Target, a DUF1844 domain-containing protein from the PVC group: MPEASFSFFVTTLAMQATIALGDVPEPQTNKSQENLPQAKFIVDTLGMLQEKTKGNLTQEEAALIEGVLYELRMSYVQKTGGKK

Starting nanobody (VHH), numbered sequentially along the chain: QVQLQESGGGSVQAGGSLKLSCAASGRTFSTLSIGWFRQAPGQDREFVATIFPSGSTRYADSVKGRFTISRDNAKNTGYLQMNSLKPEDTAVYYCAASRLIFPRYQGLVEYWGQGTQVTVSS

Folding the sequences together gives this model.
Amino acid sequence: MPEASFSFFVTTLAMQATIALGDVPEPQTNKSQENLPQAKFIVDTLGMLQEKTKGNLTQEEAALIEGVLYELRMSYVQKTGGKK
Amino acid sequence: QVQLQESGGGSVQAGGSLKLSCAASGRTFSTLSIGWFRQAPGQDREFVATIFPSGSTRYADSVKGRFTISRDNAKNTGYLQMNSLKPEDTAVYYCAASRLIFPRYQGLVEYWGQGTQVTVSS
């Protein structure tokens, strides 16, 4: 059982965003569905959390949220076909 | 519980090809992301490639264009086709399975294989 932590919370949001991107099936239904507006909202939420916590993260925590945001933003752009 | 077994490693001359397999036993394979990581002597384990359940893929820059990850859910097996191999690709290659595999953070990996040696000679 993971402890309540910044890393666990970020990972939970990352999982929800990846499910919303349609890359991983929903655990309870085992079905995959794209919901790009929800994915964007979660990604934007993570971006807000990174900004609000700037200067107050361990090196490992900062690396995690930076890596998560990079990957999720790239996935989102890929799913939208590069539209702007 | 998921158990992973790698195969297909070995020795090859530079420019050659190898295909690694990662056979999974246990519960649902189709809901997991499959990844490959590698570790050269004295180095940290590094990301090579991942494939999501959707079929979406990601590659480390050092292997793009040379390596191809794929999966066969009916056989519960992931594959890594390695072409144009270089001596720098020499490492122990580990299969990974997890709901999430992020290139920059290995802490999310739920299951690891035991590793298979790949040696590329000049």

All structures and outcomes described here are computed predictions, and none is an experimental measurement.

## Design 1: S33→L + R58→L + L100→V

The starting nanobody is the first template, the best design so far, on which replacements are made. Its S33 grazes target V24, and L100 rests on target A14, M15 and T18. R58 forms a salt bridge with target E71 and hydrogen bonds with S75 and Q78.

Together, the replacements are predicted to impair binding and are dropped. No reliable pose emerges, so the loss of arginine's polar contacts is only one possible cause.

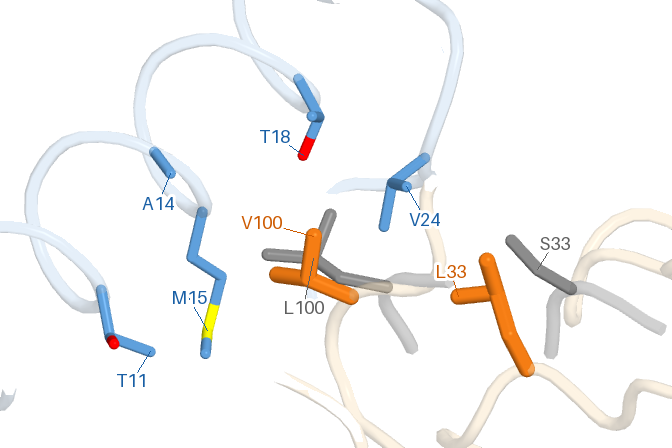
L100→V and S33→L near target A14, M15, T18 and V24, with old side chains in gray, new ones in orange and target residues in blue. Only one of the repeated predictions is pictured each time, with dashes for its possible hydrogen bonds; the text goes by what most predictions agree on, which may be fewer bonds.

## Design 2: T31→Q + Y105→V

Binder T31, in CDR1, lies against target loop residue P25, while Y105, in CDR3, meets L64 on a target helix.

Predicted affinity increases, and this design becomes the template. Q31 keeps P25 and extends to hydrogen-bond with target N30, while V105 touches target L64 and G67. Glutamine's longer reach or valine's compact fit against the helix could account for the gain.

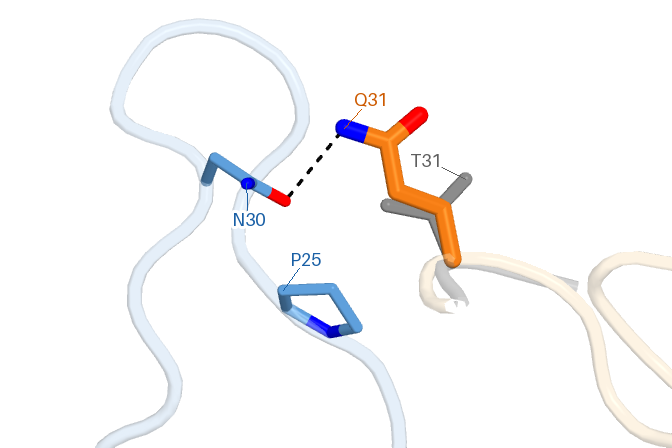
T31→Q beside target P25 and N30.

## Design 3: F52→L

The ring of binder F52, in CDR2, leans on target D23.

Leucine is predicted to weaken binding greatly, so F52 stays. The variant cannot be placed on the target with confidence. Both residues are hydrophobic, which suggests that the size and flat shape of the ring matter.

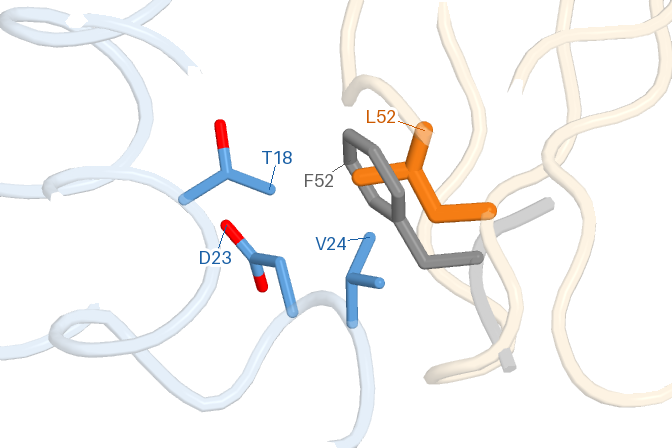
F52→L with target T18, D23 and V24.

## Design 4: R104→G

Binder R104 lies along a target helix at G67 and Y70.

With glycine, predicted affinity decreases, and the template is unchanged. Position 104 loses steady contact and binder F102 leaves target A14, although F52 picks up target T18. Removing the side chain probably costs packing and may also loosen CDR3.

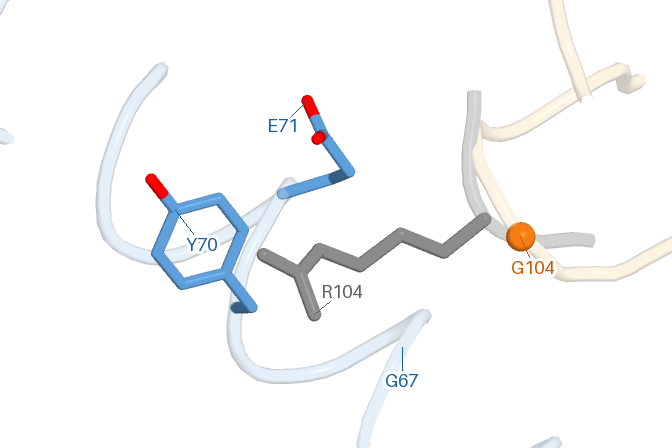
R104→G opposite target G67, Y70 and E71.

## Design 5: F102→S

Binder F102 sits among the target's helical residues A14, V68, E71 and L72.

Serine is predicted to impair binding severely and is discarded. There is no dependable pose to inspect, but a small polar side chain would be expected to leave this largely hydrophobic site unfilled.

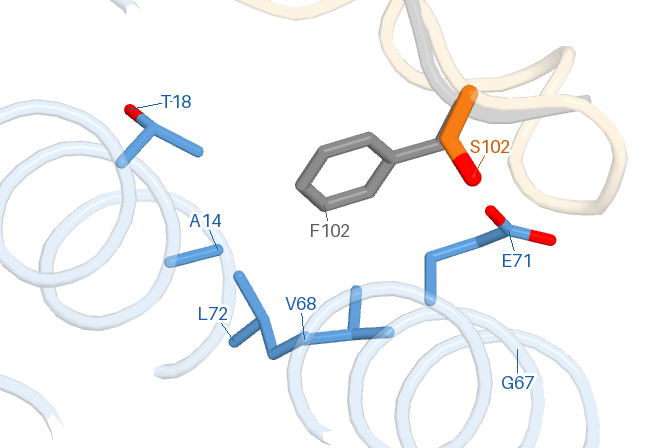
F102→S amid target A14, V68, E71 and L72.

## Design 6: S56→R

In CDR2, binder S56 hydrogen-bonds with target D23.

Predicted affinity increases sharply, and R56 enters the template. It forms a salt bridge with D23, hydrogen-bonds with target S75 and Q78, and lies against both of these and K79. Binder L108 also gains target L64. The long cationic side chain appears to link the target's loop and helix, outweighing any repulsion from nearby K79.

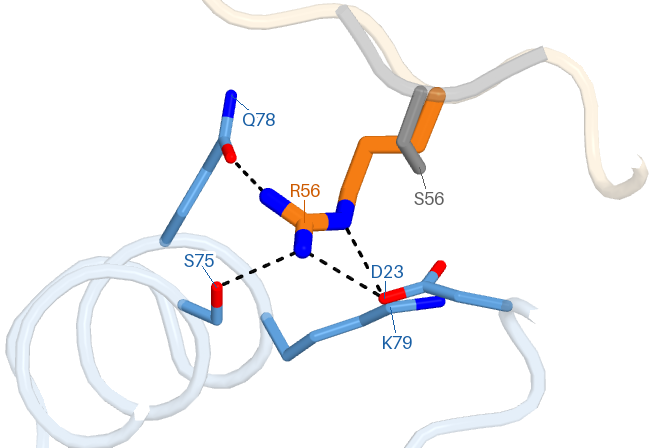
S56→R with target D23, S75, Q78 and K79.

## Design 7: R56→L + L100→I + R104→K

Binder R56 spans target D23, S75, Q78 and K79. L100 covers target A14, M15 and T18, and R104 rests on target Y70.

The combination is predicted to weaken binding greatly and is not kept. L56 only brushes D23, I100 loses M15, and K104 scarcely reaches target Y70 and E71. Losing the polar network of R56 is probably costly, though each replacement sheds contact.

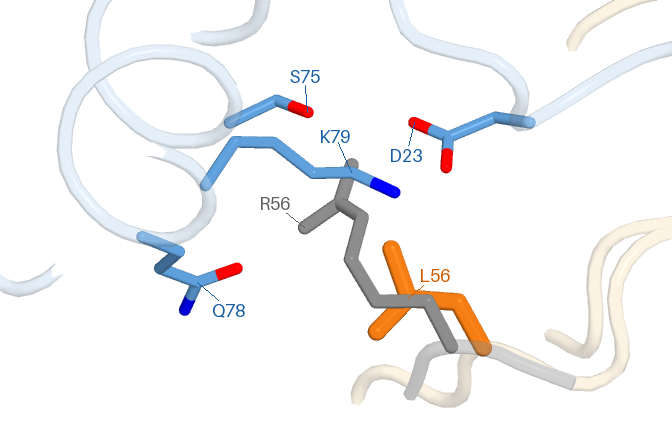
R56→L facing target D23, S75, Q78 and K79.

## Design 8: S33→E + F52→Y

Binder S33 makes glancing contact with target V24, and F52 sits against target D23.

A large decrease in predicted affinity leaves the template as it is. Y52 retains D23, but E33 finds no steady partner. Binder Q31, F102 and R104 lose their packing with target N30, L72 and Y70, respectively. An added negative charge near an acidic target loop may unsettle the interface, although neither replacement is tested alone.

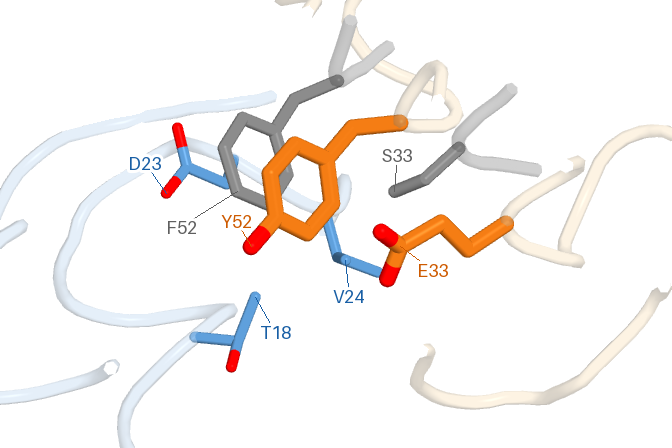
F52→Y and S33→E near target T18, D23 and V24.

## Design 9: F52→Y + R99→Y + V105→N

In the template, F52 touches target D23, R99 touches target M15, and V105 meets target L64 and G67.

This set is predicted to improve binding and is carried forward. Y52 adds target T18 and a hydrogen bond to E71. Y99 spreads across target M15, V24 and P27, and N105 hydrogen-bonds to the target backbone at L64 and V68 while keeping G67. Any of these could help. Since Y52 is accommodated here, E33 looks the likelier liability in design 8.

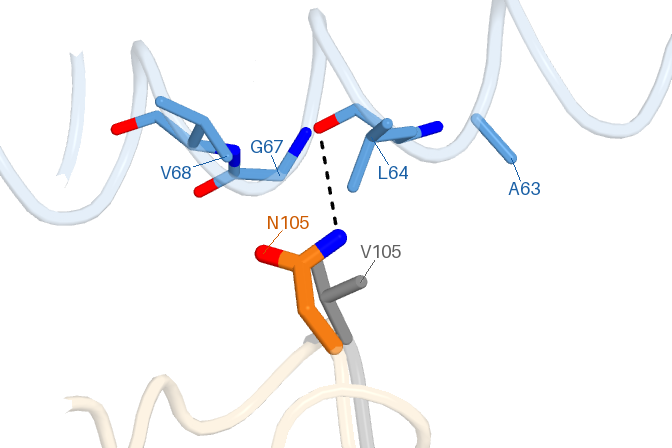
V105→N alongside target A63, L64, G67 and V68.

## Design 10: Q31→E + N105→Y + Q106→L

Binder Q31 engages target P25 and N30, N105 bonds to the target backbone at L64 and V68, and Q106 has no lasting contact.

Predicted affinity decreases, so the template stands. E31 loses the hydrogen bond to N30, and L106 remains unengaged. Y105 hydrogen-bonds to target E60 and lies on A63 and L64. Binder R104 gains a hydrogen bond to target Y70 but leaves G67, and binder Y99 leaves target P27. The new bonds apparently do not repay those of the lost amides.

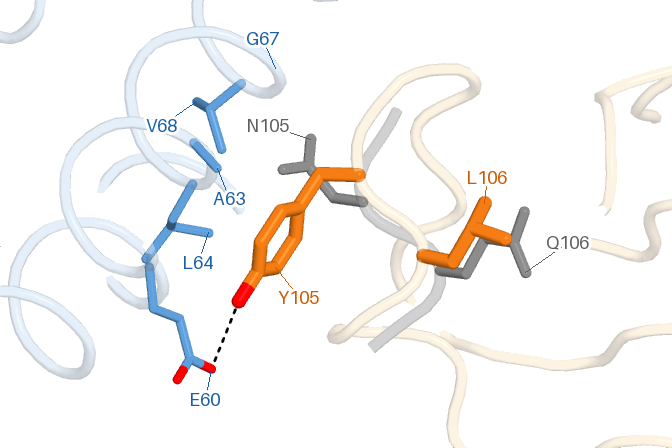
N105→Y and Q106→L with target E60, A63, L64, G67 and V68.

## Design 11: Y52→H

Binder Y52 rests on target T18 and D23 and hydrogen-bonds to E71.

Histidine is predicted to impair binding severely, and tyrosine is retained. No trustworthy pose results. Aromatic character alone seems insufficient: the smaller, more polar ring may fill the space less well than phenylalanine or tyrosine.

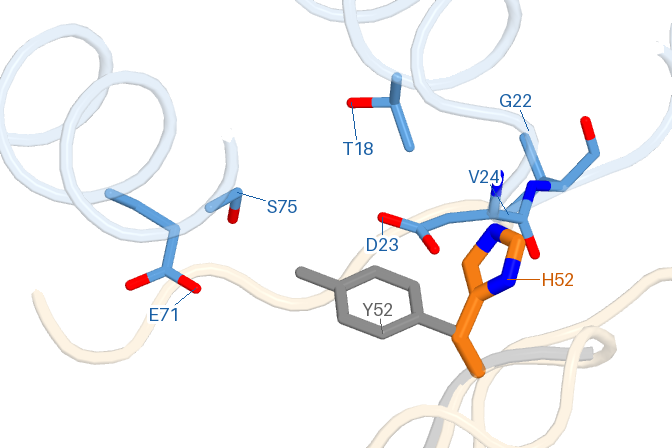
Y52→H, with the variant overlaid on the template's pose, near target T18, D23, V24 and E71.

## Design 12: L100→D

Binder L100 covers the mostly nonpolar patch of target A14, M15 and T18.

Predicted affinity decreases steeply, and leucine stays. D100 touches M15 and hydrogen-bonds to its backbone, but gives up A14 and T18. Binder Y99 loses target M15 and V24, and Q31 loses packing with target N30. New contacts from binder I101 to target T18 and E71, and from binder R58 to target M74, do not compensate. Burying a carboxylate on this patch is probably expensive.

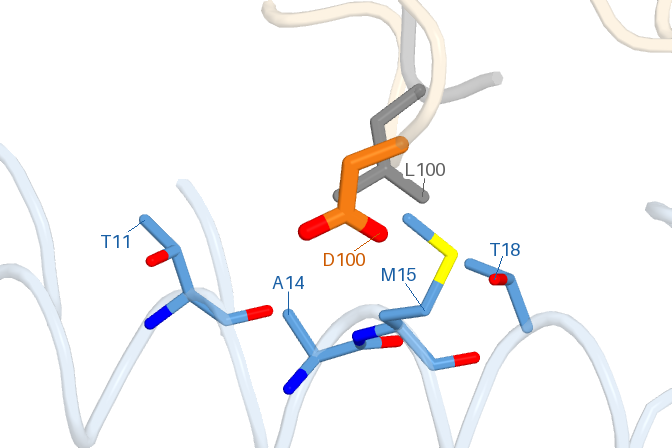
L100→D against target T11, A14, M15 and T18.

## Design 13: S54→N + F102→G + R104→S

Binder S54 holds target D23 through hydrogen bonds, including one between backbones. F102 fills the site around target V68 and L72, and R104 lies on target G67 and Y70.

These replacements are predicted to weaken binding greatly and are dropped. The pose is uncertain. Design 5 suggests that removing the F102 ring could be enough, leaving the effect of N54 unknown.

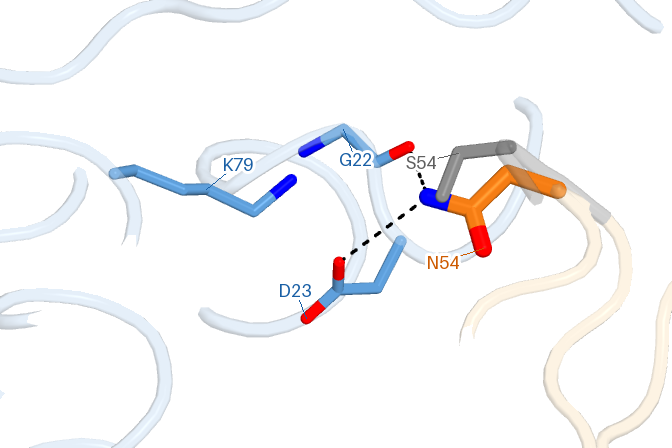
S54→N beside target G22, D23 and K79.

## Design 14: R56→S

Binder R56 pairs with target D23 and hydrogen-bonds to S75 and Q78.

Restoring the original serine brings a large decrease in predicted affinity, so R56 remains. The nanobody adopts a different pose, with S56 bonded to the backbone of target P25. This agrees with design 6 and suggests that arginine helps set the binder's orientation.

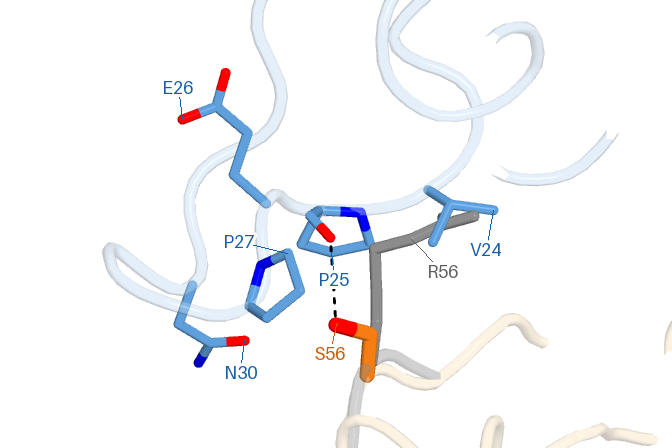
R56→S, with the template overlaid on the new pose, near target V24, P25, E26, P27 and N30.

## Design 15: N105→T

Binder N105 sits against target G67 and bonds to the backbone of L64 and V68.

Threonine is predicted to impair binding and is not adopted. It touches L64 and G67 without making the backbone hydrogen bonds. Its shorter, branched side chain probably cannot place a polar group where asparagine does.

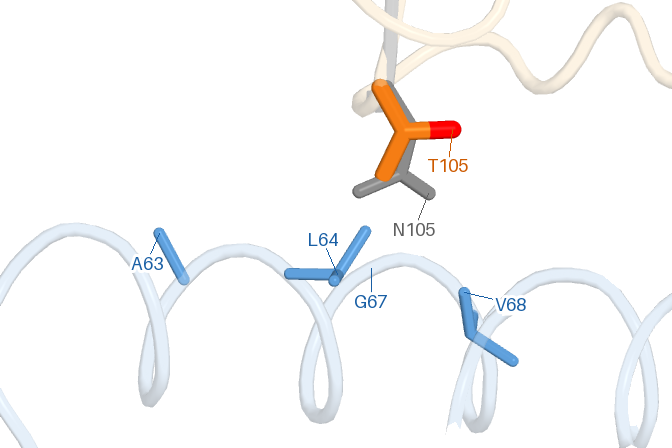
N105→T next to target A63, L64, G67 and V68.

## Design 16: L32→Y + S98→G + I101→V

Binder L32, in CDR1, and S98 and I101, in CDR3, have no persistent contact with the target.

The replacements are predicted to strengthen binding, and all join the template. The new residues make no steady target contact either. Elsewhere, binder R58 gains target M74 and F102 loses target A14. These contacts do not explain the gain, though an effect on loop shape is possible.

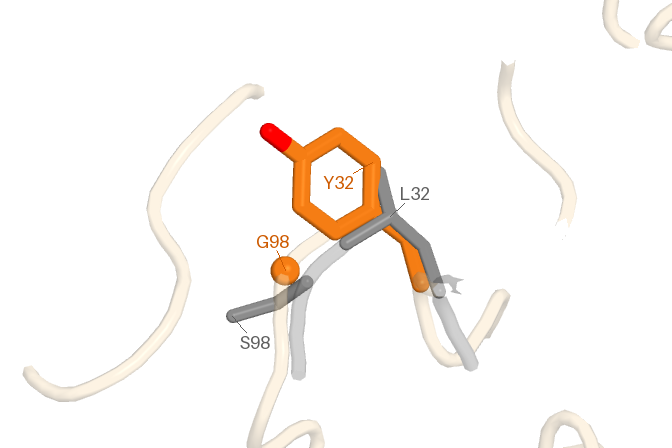
L32→Y and S98→G, with no target residue close enough to be drawn.

## Design 17: S33→L + L100→M + R104→Y

Binder S33 skims target V24, L100 lies over target A14, M15 and T18, and R104 meets target Y70.

Predicted affinity decreases sharply, and the template is kept. Without a credible pose, the cause is unclear. As in designs 1 and 8, position 33 is enlarged, so crowding is plausible, but the other replacements also alter established contact sites.

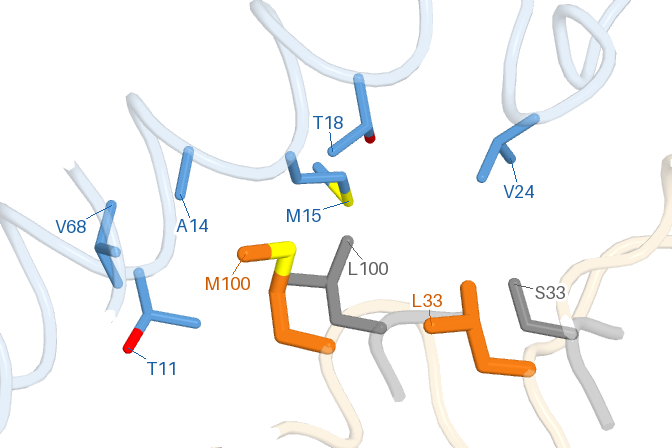
L100→M and S33→L among target A14, M15, T18, V24 and V68.

## Design 18: N105→E

The template's N105 hydrogen-bonds to the target backbone at L64 and V68 and touches G67.

Glutamate is predicted to weaken binding, so asparagine stays. E105 simply rests on L64. Unlike an amide, its carboxylate cannot donate a hydrogen bond to a backbone carbonyl, which may explain the loss.

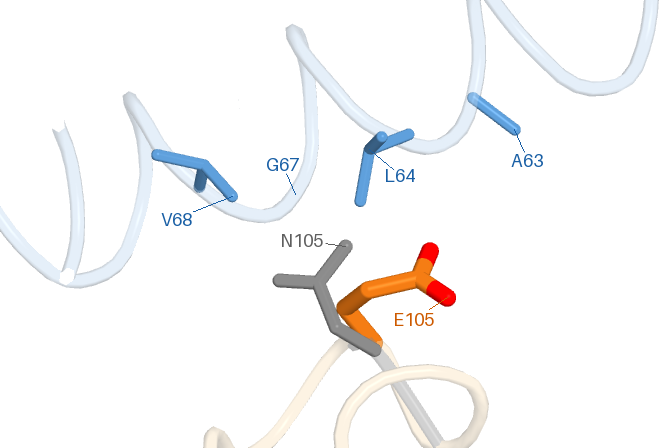
N105→E by target A63, L64, G67 and V68.

## Design 19: Y52→R + F102→M

Binder Y52 contacts target T18, D23 and E71, while F102 nestles against target V68, E71 and L72.

The pair is predicted to impair binding severely and is discarded. No convincing pose is found. Exchanging rigid rings for flexible chains probably spoils the fit, in line with designs 3, 5 and 11.

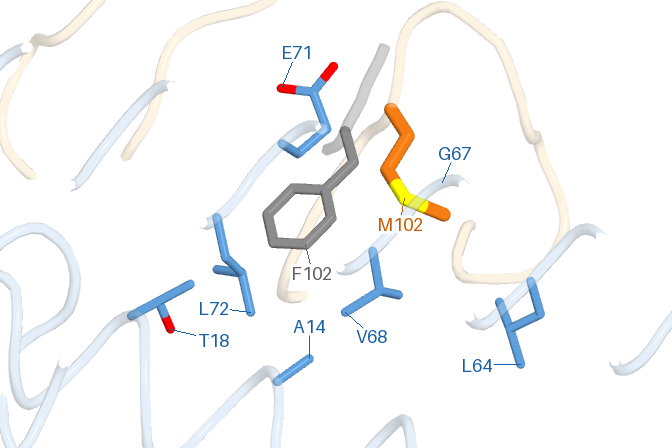
F102→M surrounded by target A14, T18, V68, E71 and L72.

## The resulting nanobody

Design 16 is the best overall, with much higher predicted affinity than the starting nanobody and a confidently modelled interface. It carries T31→Q + L32→Y + F52→Y + S56→R + S98→G + R99→Y + I101→V + Y105→N.

Final sequence: QVQLQESGGGSVQAGGSLKLSCAASGRTFSQYSIGWFRQAPGQDREFVATIYPSGRTRYADSVKGRFTISRDNAKNTGYLQMNSLKPEDTAVYYCAAGYLVFPRNQGLVEYWGQGTQVTVSS

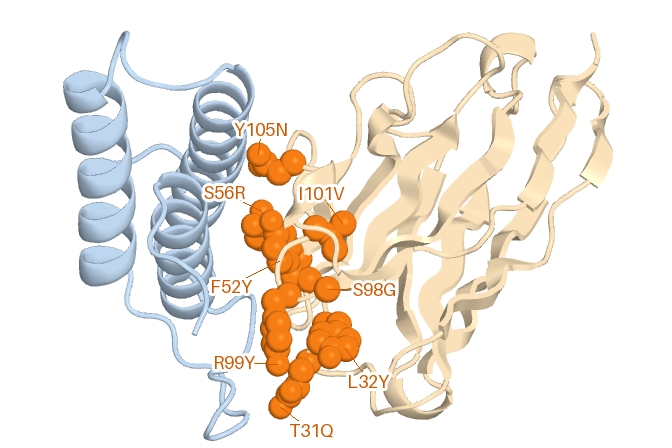
The whole final complex, with the target in pale blue, the binder in pale orange and side chains that differ from the start as orange spheres.

## What the predictions favor

The predictions favor a binder that grips both the target's D23 loop and the adjoining helices. Single replacements give the clearest evidence. At binder position 56, arginine supplies the charge and reach to join target D23 and, in the final design, E71 with S75 and Q78. Position 52 prefers a six-membered aromatic ring, with tyrosine also able to bond to target E71. In CDR3, L100 and F102 provide hydrophobic cover for the helices, N105 offers an amide to the target backbone, and R104 does better than glycine beside target Y70.

Binder Q31 and Y99 extend contact along the target loop, but their support comes only from combined replacements, as does that for Y32, G98 and V101. Binder S54 and R58, which engage target D23 and E71 respectively, are reasonable to keep, though neither is varied alone.

The predictions argue against shortening binder R56, removing the ring at 102, putting a smaller ring or an aliphatic chain at 52, placing an acid at 100, or giving up the amide at 105. Larger residues at binder position 33 also look risky, although they appear only alongside other replacements.